Fitting a nanobody to a Caulobacter plasmid stabilization protein

A protein surface that mixes oily side chains with charged ones poses an awkward problem. A binder can gain by covering the oily parts, but any charge it buries along the way loses its water and needs a partner in return. The site here, on a plasmid stabilization protein from Caulobacter, is such a mixture, made mostly of helices with a little strand alongside.

The target sequence: MRVRLAATARRDVLRLADFLQERNPAAAKRAMDAIEAGLLSLSEMAERGYRARLGSMRQLFVPFGRAGYVMQYLVDEGEVVVLRIIHALEDR

The starting binder, a 115-residue nanobody: QVQLQESGGGLVQAGGSLRLSCAASGSKISTNPVTWYRQAPGKQREWVATMFKRGVTLYASSVEGRFTLSRDNAKNTVYLQMNSLKPEDTAVYYCNLLTTEPVYWGQGTQVTVSS

Modelled complex:
């Protein structure tokens, strides 16, 4: 099962990277590493047959620093589609 | 200091293929995300694709299925294989590494796709 980012999630990655690279390049690198770890975690769960309800939005928390990131995703026709990647303090 | 050099651009007919190279020095591609951007005349620079250090790849929707990232860690080089090229792919292509050191944009490599 493959993991794909929707256009919104791809923009989130760029926004987070650009913001951090200007202010703290080391943090930008670590944030991108954390995002990759989250994507690999979703891929591993999908390969092991972990099932989510079709059409329901789910969240994966990815630890980073004192807060982290939330990946909002759904399962659609045999793939995991990541919809948003949001800093945990920005969520809700 | 990290240095990046893009190469492999050129003039190609629509439907053709090109392979771009991003050769790095001063930092390893195996430990840094590598991102490709492009800029067409009169337009803002846009993201094309990213290869993460563990090999996860992401592509802009406009190029997904046509462009493929790969790398050669021994040569410290990332490649962008561009297939089924369209006139709208015409742009200067740039690569960049996210690193803890300052990185300067190079001159890029021109890709021109004729109809």
């Amino acid at each position: 099962m493959r993991v794909r980012l929707a256009a919104t999630a791809r923009r989130d990655v760029l926004r987070l990277a650009d913001f951090l690279q200007e202010r703290n390049p080391a943090a930008a690198k670590r944030a991108m590493d954390a995002i990759e770890a989250g994507l690999l975690s979703l891929s591993e769960m999908a390969e092991r047959g972990y099932r989510a309800r079709l059409g329901s939005m789910r969240q994966l928390f990815v630890p980073f620093g004192r807060a982290g990131y939330v990946m909002q995703y759904l399962v659609d026709e045999g793939e995991v589609v990541v919809l948003r990647i949001i800093h945990a303090l920005e969520d809700r | 200091q990290v240095q990046l050099q893009e190469s492999g651009g050129g003039l190609v007919q629509a439907g053709g293929s090109l392979r771009l190279s991003c050769a790095a020095s001063g930092s390893k591609i195996s430990t840094n995300p590598v991102t490709w951007y492009r800029q067409a005349p009169g337009k803002q620079r846009e993201w094309v694709a990213t290869m993460f250090k563990r090999g996860v790849t992401l592509y802009a929707s406009s190029v997904e299925g046509r462009f493929t990232l790969s790398r050669d860690n021994a040569k410290n080089t990332v490649y962008l294989q561009m297939n089924s090229l369209k006139p709208e792919d015409t742009a200067v292509y740039y690569c960049n590494l996210l690193t803890t050191e300052p990185v300067y944009w190079g001159q890029g490599t021109q890709v021109t796709v004729s109809s």

Numbering runs sequentially along each chain rather than following an antibody scheme. All structures and binding changes here are computed by a model that judges predicted interfaces, and none is measured.

At the start, the binder's CDR2 loop lies against target M32, D33, E36 and L40 and reaches L5 on the strand. CDR1 hydrogen-bonds to target K29, CDR3 touches Q21, A26 and M32, and framework W47 rests on R10 and L14. Mutations are always in the binder. Each design is built on and compared with the best so far, called the reference.

V56R, in CDR2, scores below the starting design. The valine lies against target E36 and L40, with its backbone hydrogen-bonded to E36. Arginine might seem a natural partner for that glutamate, but the model finds no reliable pose, perhaps because a long, charged side chain suits the neighboring leucine poorly.

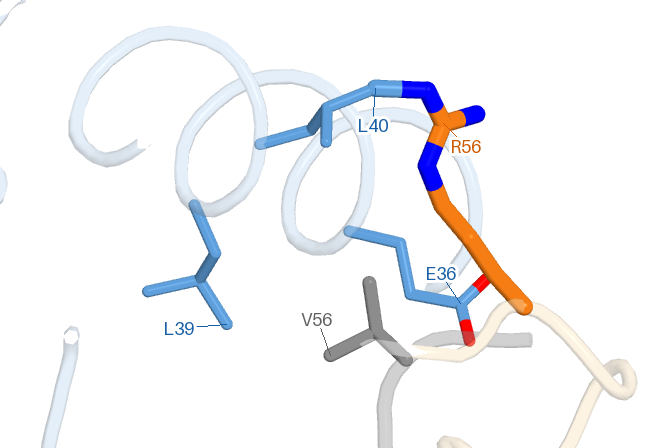
V56R near target E36, L39 and L40, with the old side chain gray, the new one orange and target residues blue. Throughout, dashed lines are the polar contacts of just the one model drawn; the text counts only contacts that most of the models share.

F52D/V56R also has lower predicted affinity, and its pose is uncertain. Binder F52, in CDR2, normally covers target M32 and E36, so aspartate would put a negative charge near another. Since V56R does poorly alone, the aspartate's share is unknown.

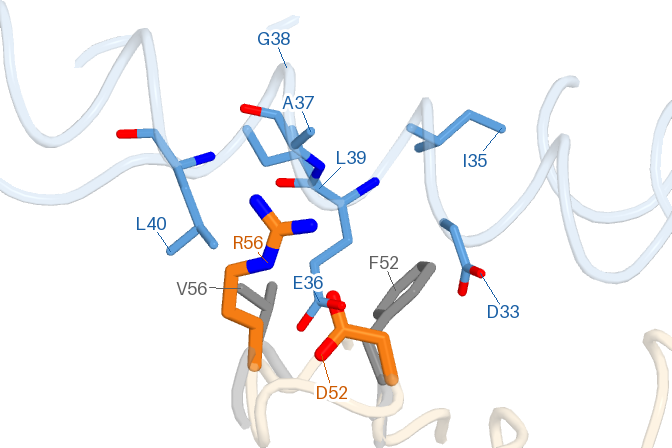
F52D/V56R laid onto the earlier pose, near target D33, I35, E36, L39 and L40.

With N32F/G55V, the binder is less likely to bind, by the model. N32 in CDR1 hydrogen-bonds to target K29, which a phenylalanine side chain cannot do, and the backbone of G55 in CDR2 bonds to E36. No dependable pose emerges to show which mutation matters.

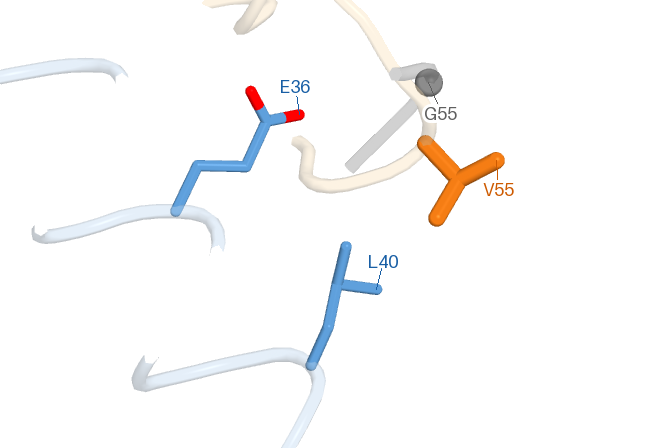
G55V beside target E36 and L40.

L58F, in CDR2, scores above the reference and replaces it. Leucine touches only target L5, whereas the ring also reaches R10 and V13, probably filling more of the nonpolar space between strand and helix. Binder F52 picks up target I35, while N32 loses its hydrogen bond to K29.

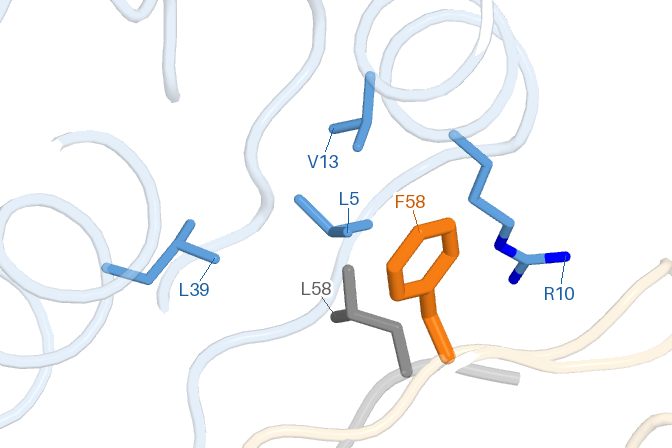
L58F among target L5, R10, V13 and L39.

Predicted affinity is far lower for F52K/T100Y, which cannot be placed with confidence. T100, in CDR3, has no consistent contact at this stage, while F52 covers target M32, I35 and E36. A charge on that largely oily surface is the likelier culprit, though the tyrosine may contribute.

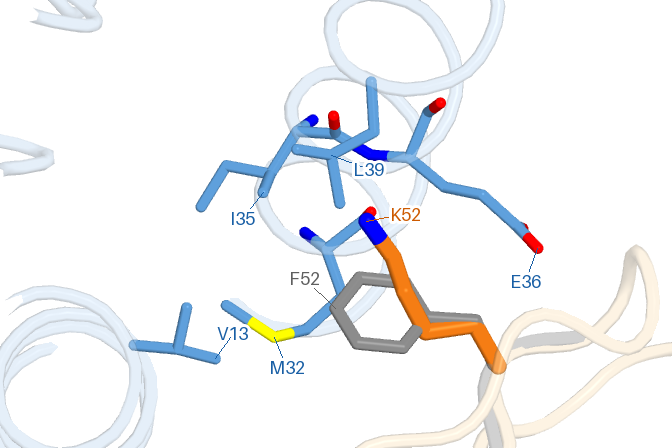
F52K laid onto the earlier pose, near target V13, M32, I35, E36 and L39.

R54L scores far below the reference. This CDR2 arginine forms a salt bridge with target E36, hydrogen-bonds to the backbone of D33 and lies along A37 and L40. Leucine offers neither polar side-chain interaction, which may be why no convincing pose remains.

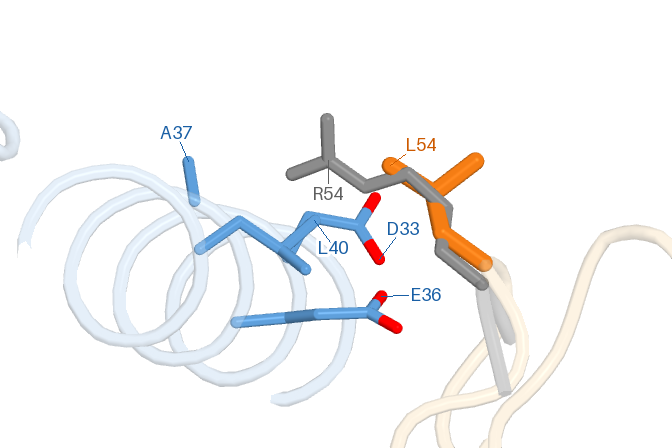
R54L near target D33, E36, A37 and L40.

G55L/T100E is more likely to bind, by the model, and becomes the reference. Binder L55 keeps glycine's backbone bond to target E36 and adds no contact. E100 settles against A26 and forms a salt bridge with R30, while binder L98 gains A28 and K29. Glutamate suits this positively charged stretch, but the pairing leaves the credit unassigned.

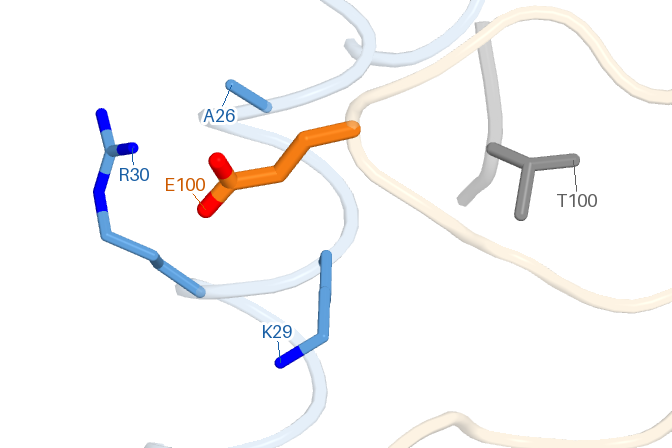
T100E near target A26, K29 and R30, with the old binder laid onto the new pose.

F58L/Y59D leaves predicted affinity about level. Leucine at 58 retains target L5 and V13 but gives up R10, and its CDR2 neighbor at 59 still bonds to R10 through the backbone. Aspartate near that arginine might offset the smaller side chain, though no salt bridge appears. Neither mutation is kept.

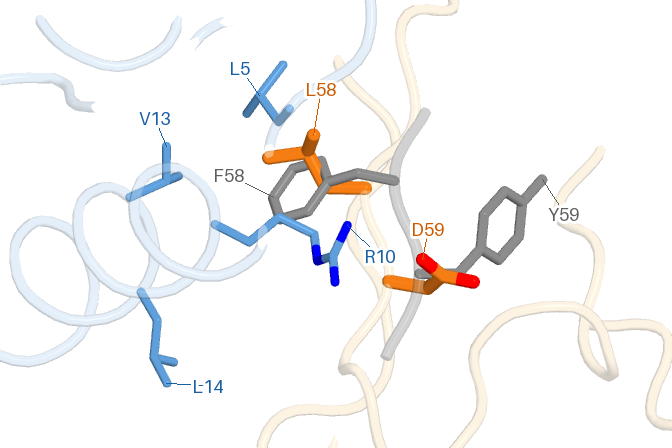
F58L/Y59D with target L5, R10, V13 and L14.

Y59F scores about the same as the reference and is set aside. The backbone bond to target R10 survives, and framework S61 gains a hydrogen bond to R10 too. The tyrosine's hydroxyl seems dispensable.

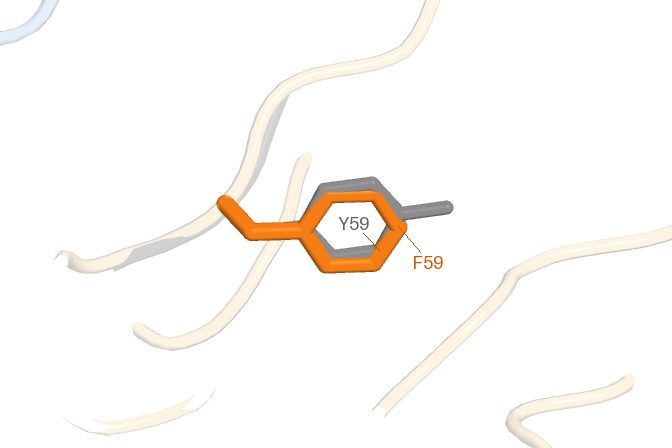
Y59F, with no target residue close enough to draw.

For P102G, in CDR3, predicted affinity is higher, making this the new reference. Proline has no regular contact, and glycine only grazes target P25. Elsewhere, binder V103 gains target Q21, binder P33 gains K29, and L98 trades M32 for P25. A more flexible backbone may let the loop settle against the helices.

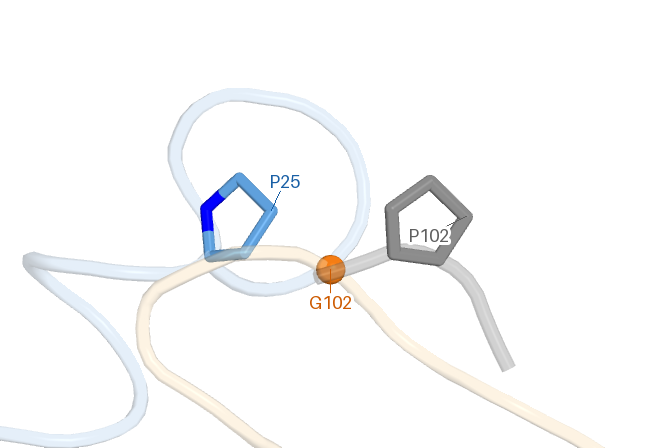
P102G beside target P25.

E100G makes no real difference to the score, so glutamate stays. Contacts with target A26 and K29 and the R30 salt bridge give way to a hydrogen bond between backbones at A26. The salt bridge is apparently not essential.

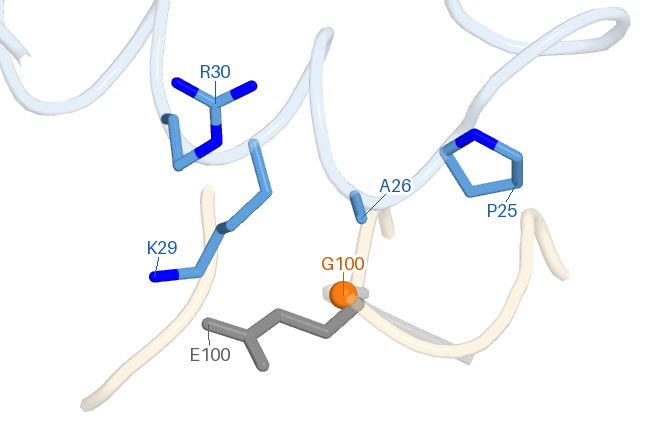
E100G near target P25, A26, K29 and R30.

V56F scores above the reference and is carried forward. Valine touches target E36 and L40. Phenylalanine keeps the contact and backbone bond with E36 but exchanges L40 for V3, L5 and L39. The ring plausibly gains by spanning a hydrophobic patch from helix to strand.

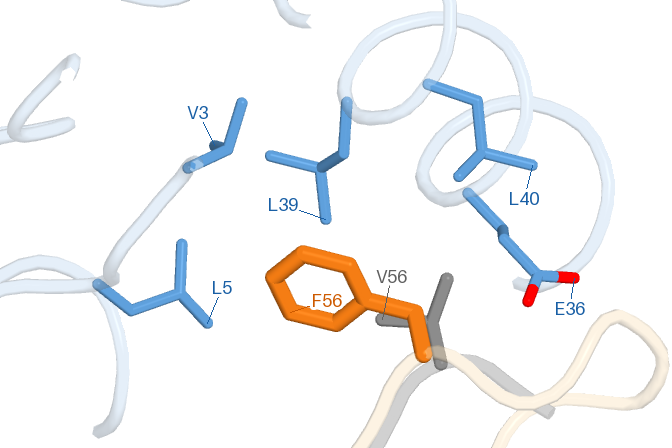
V56F among target V3, L5, E36, L39 and L40.

By the model, F56K is much less likely to bind. Lysine only brushes target V3 and E36, losing L5, L39 and the backbone bond. Binder F58 also shifts from R10 and V13 toward L39, and F52 loses I35. As with arginine, a charge appears poorly suited to this patch.

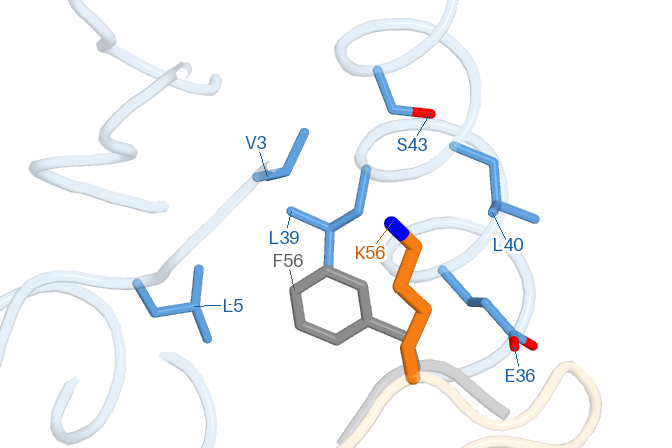
F56K near target V3, L5, E36, L39, L40 and S43.

Y59F/E100S scores level with the reference and is not adopted. Position 59 keeps its backbone bond to target R10. Serine at 100 loses K29 but still touches A26 and bonds to its backbone, again suggesting that a small residue suffices.

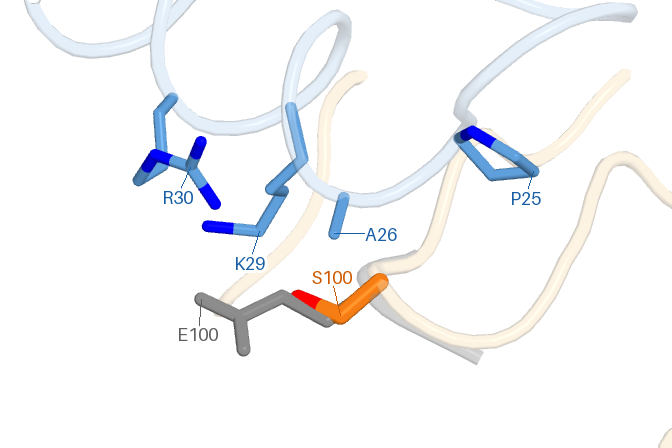
E100S near target P25, A26, K29 and R30.

Predicted affinity is essentially unchanged by F52L. Leucine touches only target E36, where the ring also covers M32 and I35, so the contacts do not explain the tie. Staying nonpolar may be enough here. The reference keeps F52.

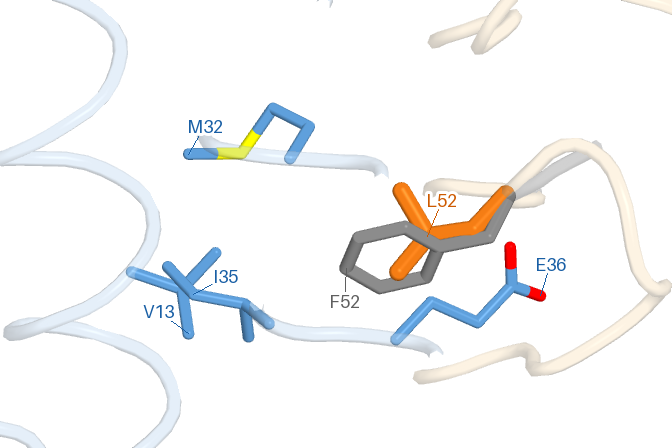
F52L near target V13, M32, I35 and E36.

K53A/F56T scores below the reference. Alanine removes the CDR2 lysine's salt bridge to target D33, along with its like-charge approach to K29, and bonds to E36 through the backbone. Threonine adds a hydrogen bond to E36 but abandons V3, L5 and L39. Either the lost bridge or the uncovered patch could account for the drop.

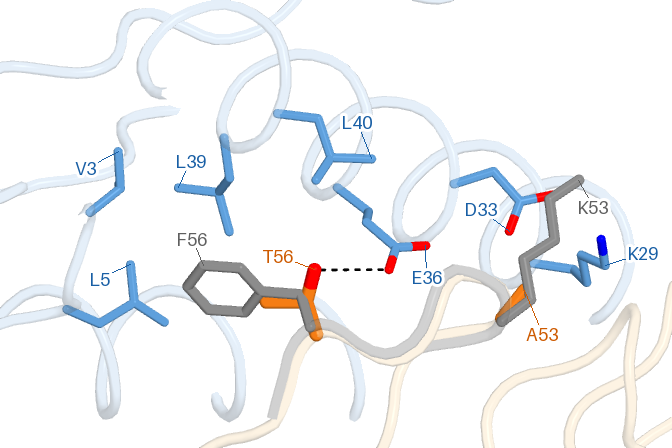
K53A/F56T with target V3, L5, K29, D33, E36, L39 and L40.

P33D, in CDR1, is about as likely to bind as the reference, by the model, and is dropped. Proline rests on target K29 and M32. Aspartate forms a salt bridge with K29, but loses M32 and sits close to the target's own D33, so attraction and repulsion may cancel.

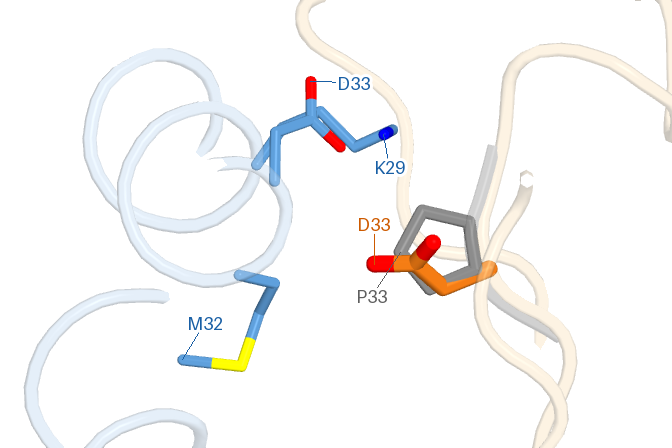
Binder mutation P33D near target K29, M32 and D33.

T31K, also in CDR1, scores much like the reference, which stays in place. Either residue bonds to target K29 through its backbone, so the side chain seems to matter little. The loss of binder S61's bond to R10 has no evident cost.

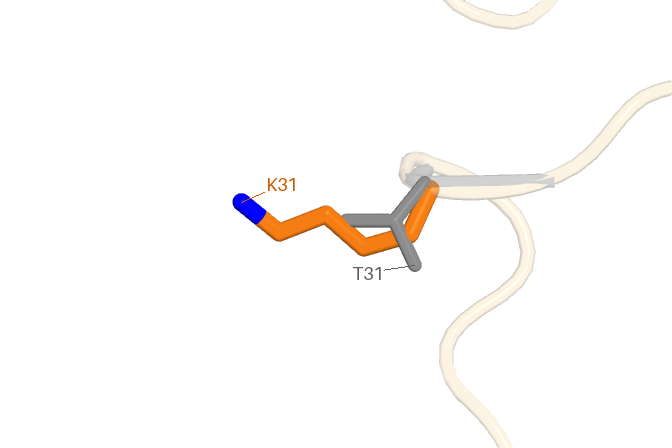
T31K, with no target residue close enough to draw.

F56H has far lower predicted affinity. Histidine keeps the backbone bond to target E36, adds another hydrogen bond there and touches L39 and L40, but loses V3 and L5. Binder R54 also loses L40, while N96 gains a bond to Q21. A polar ring seems a poor substitute for an oily one, even with extra hydrogen bonds.

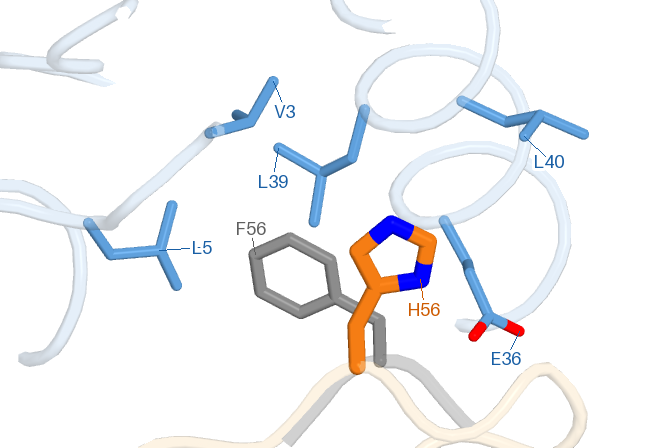
F56H among target V3, L5, E36, L39 and L40.

The best design overall is the one reached with V56F, carrying G55L/V56F/L58F/T100E/P102G. It scores far above the start, and its predicted interface is confident.

Its sequence: QVQLQESGGGLVQAGGSLRLSCAASGSKISTNPVTWYRQAPGKQREWVATMFKRLFTFYASSVEGRFTLSRDNAKNTVYLQMNSLKPEDTAVYYCNLLTEEGVYWGQGTQVTVSS

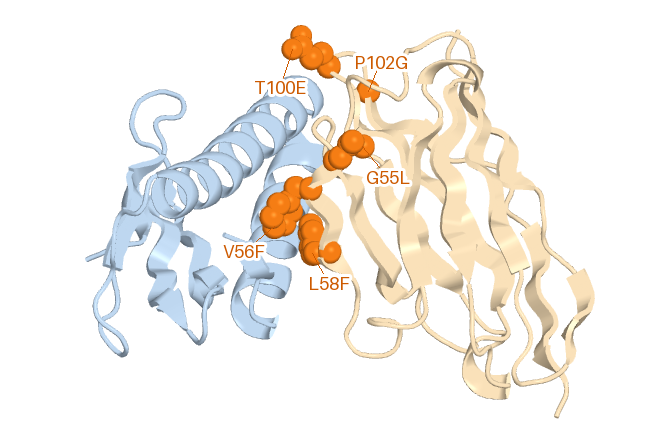
The final complex, with the target pale blue, the binder pale orange and side chains that differ from the start as orange spheres.

The predictions favor a binder whose CDR2 covers this target's oily surface while pairing with the acids beside it. Phenylalanine at binder position 56 spans target V3, L5 and L39, and another at 58 covers L5, R10 and V13. Position 52, near M32 and I35, accepts phenylalanine or leucine. Arginine at 54 is worth keeping by target E36, as are the loop's backbone bonds to that glutamate. Lysine at 53 pairs with target D33, though its value is not isolated.

In CDR3, the model favors glycine at 102, with L98 and V103 lying against target Q21 and P25. Binder positions 31, 33, 59 and 100 tolerate the substitutions made around the final design. The choices to avoid are charged or polar residues at 56, leucine at 54, and probably charges at 52, where the evidence comes only from paired mutations.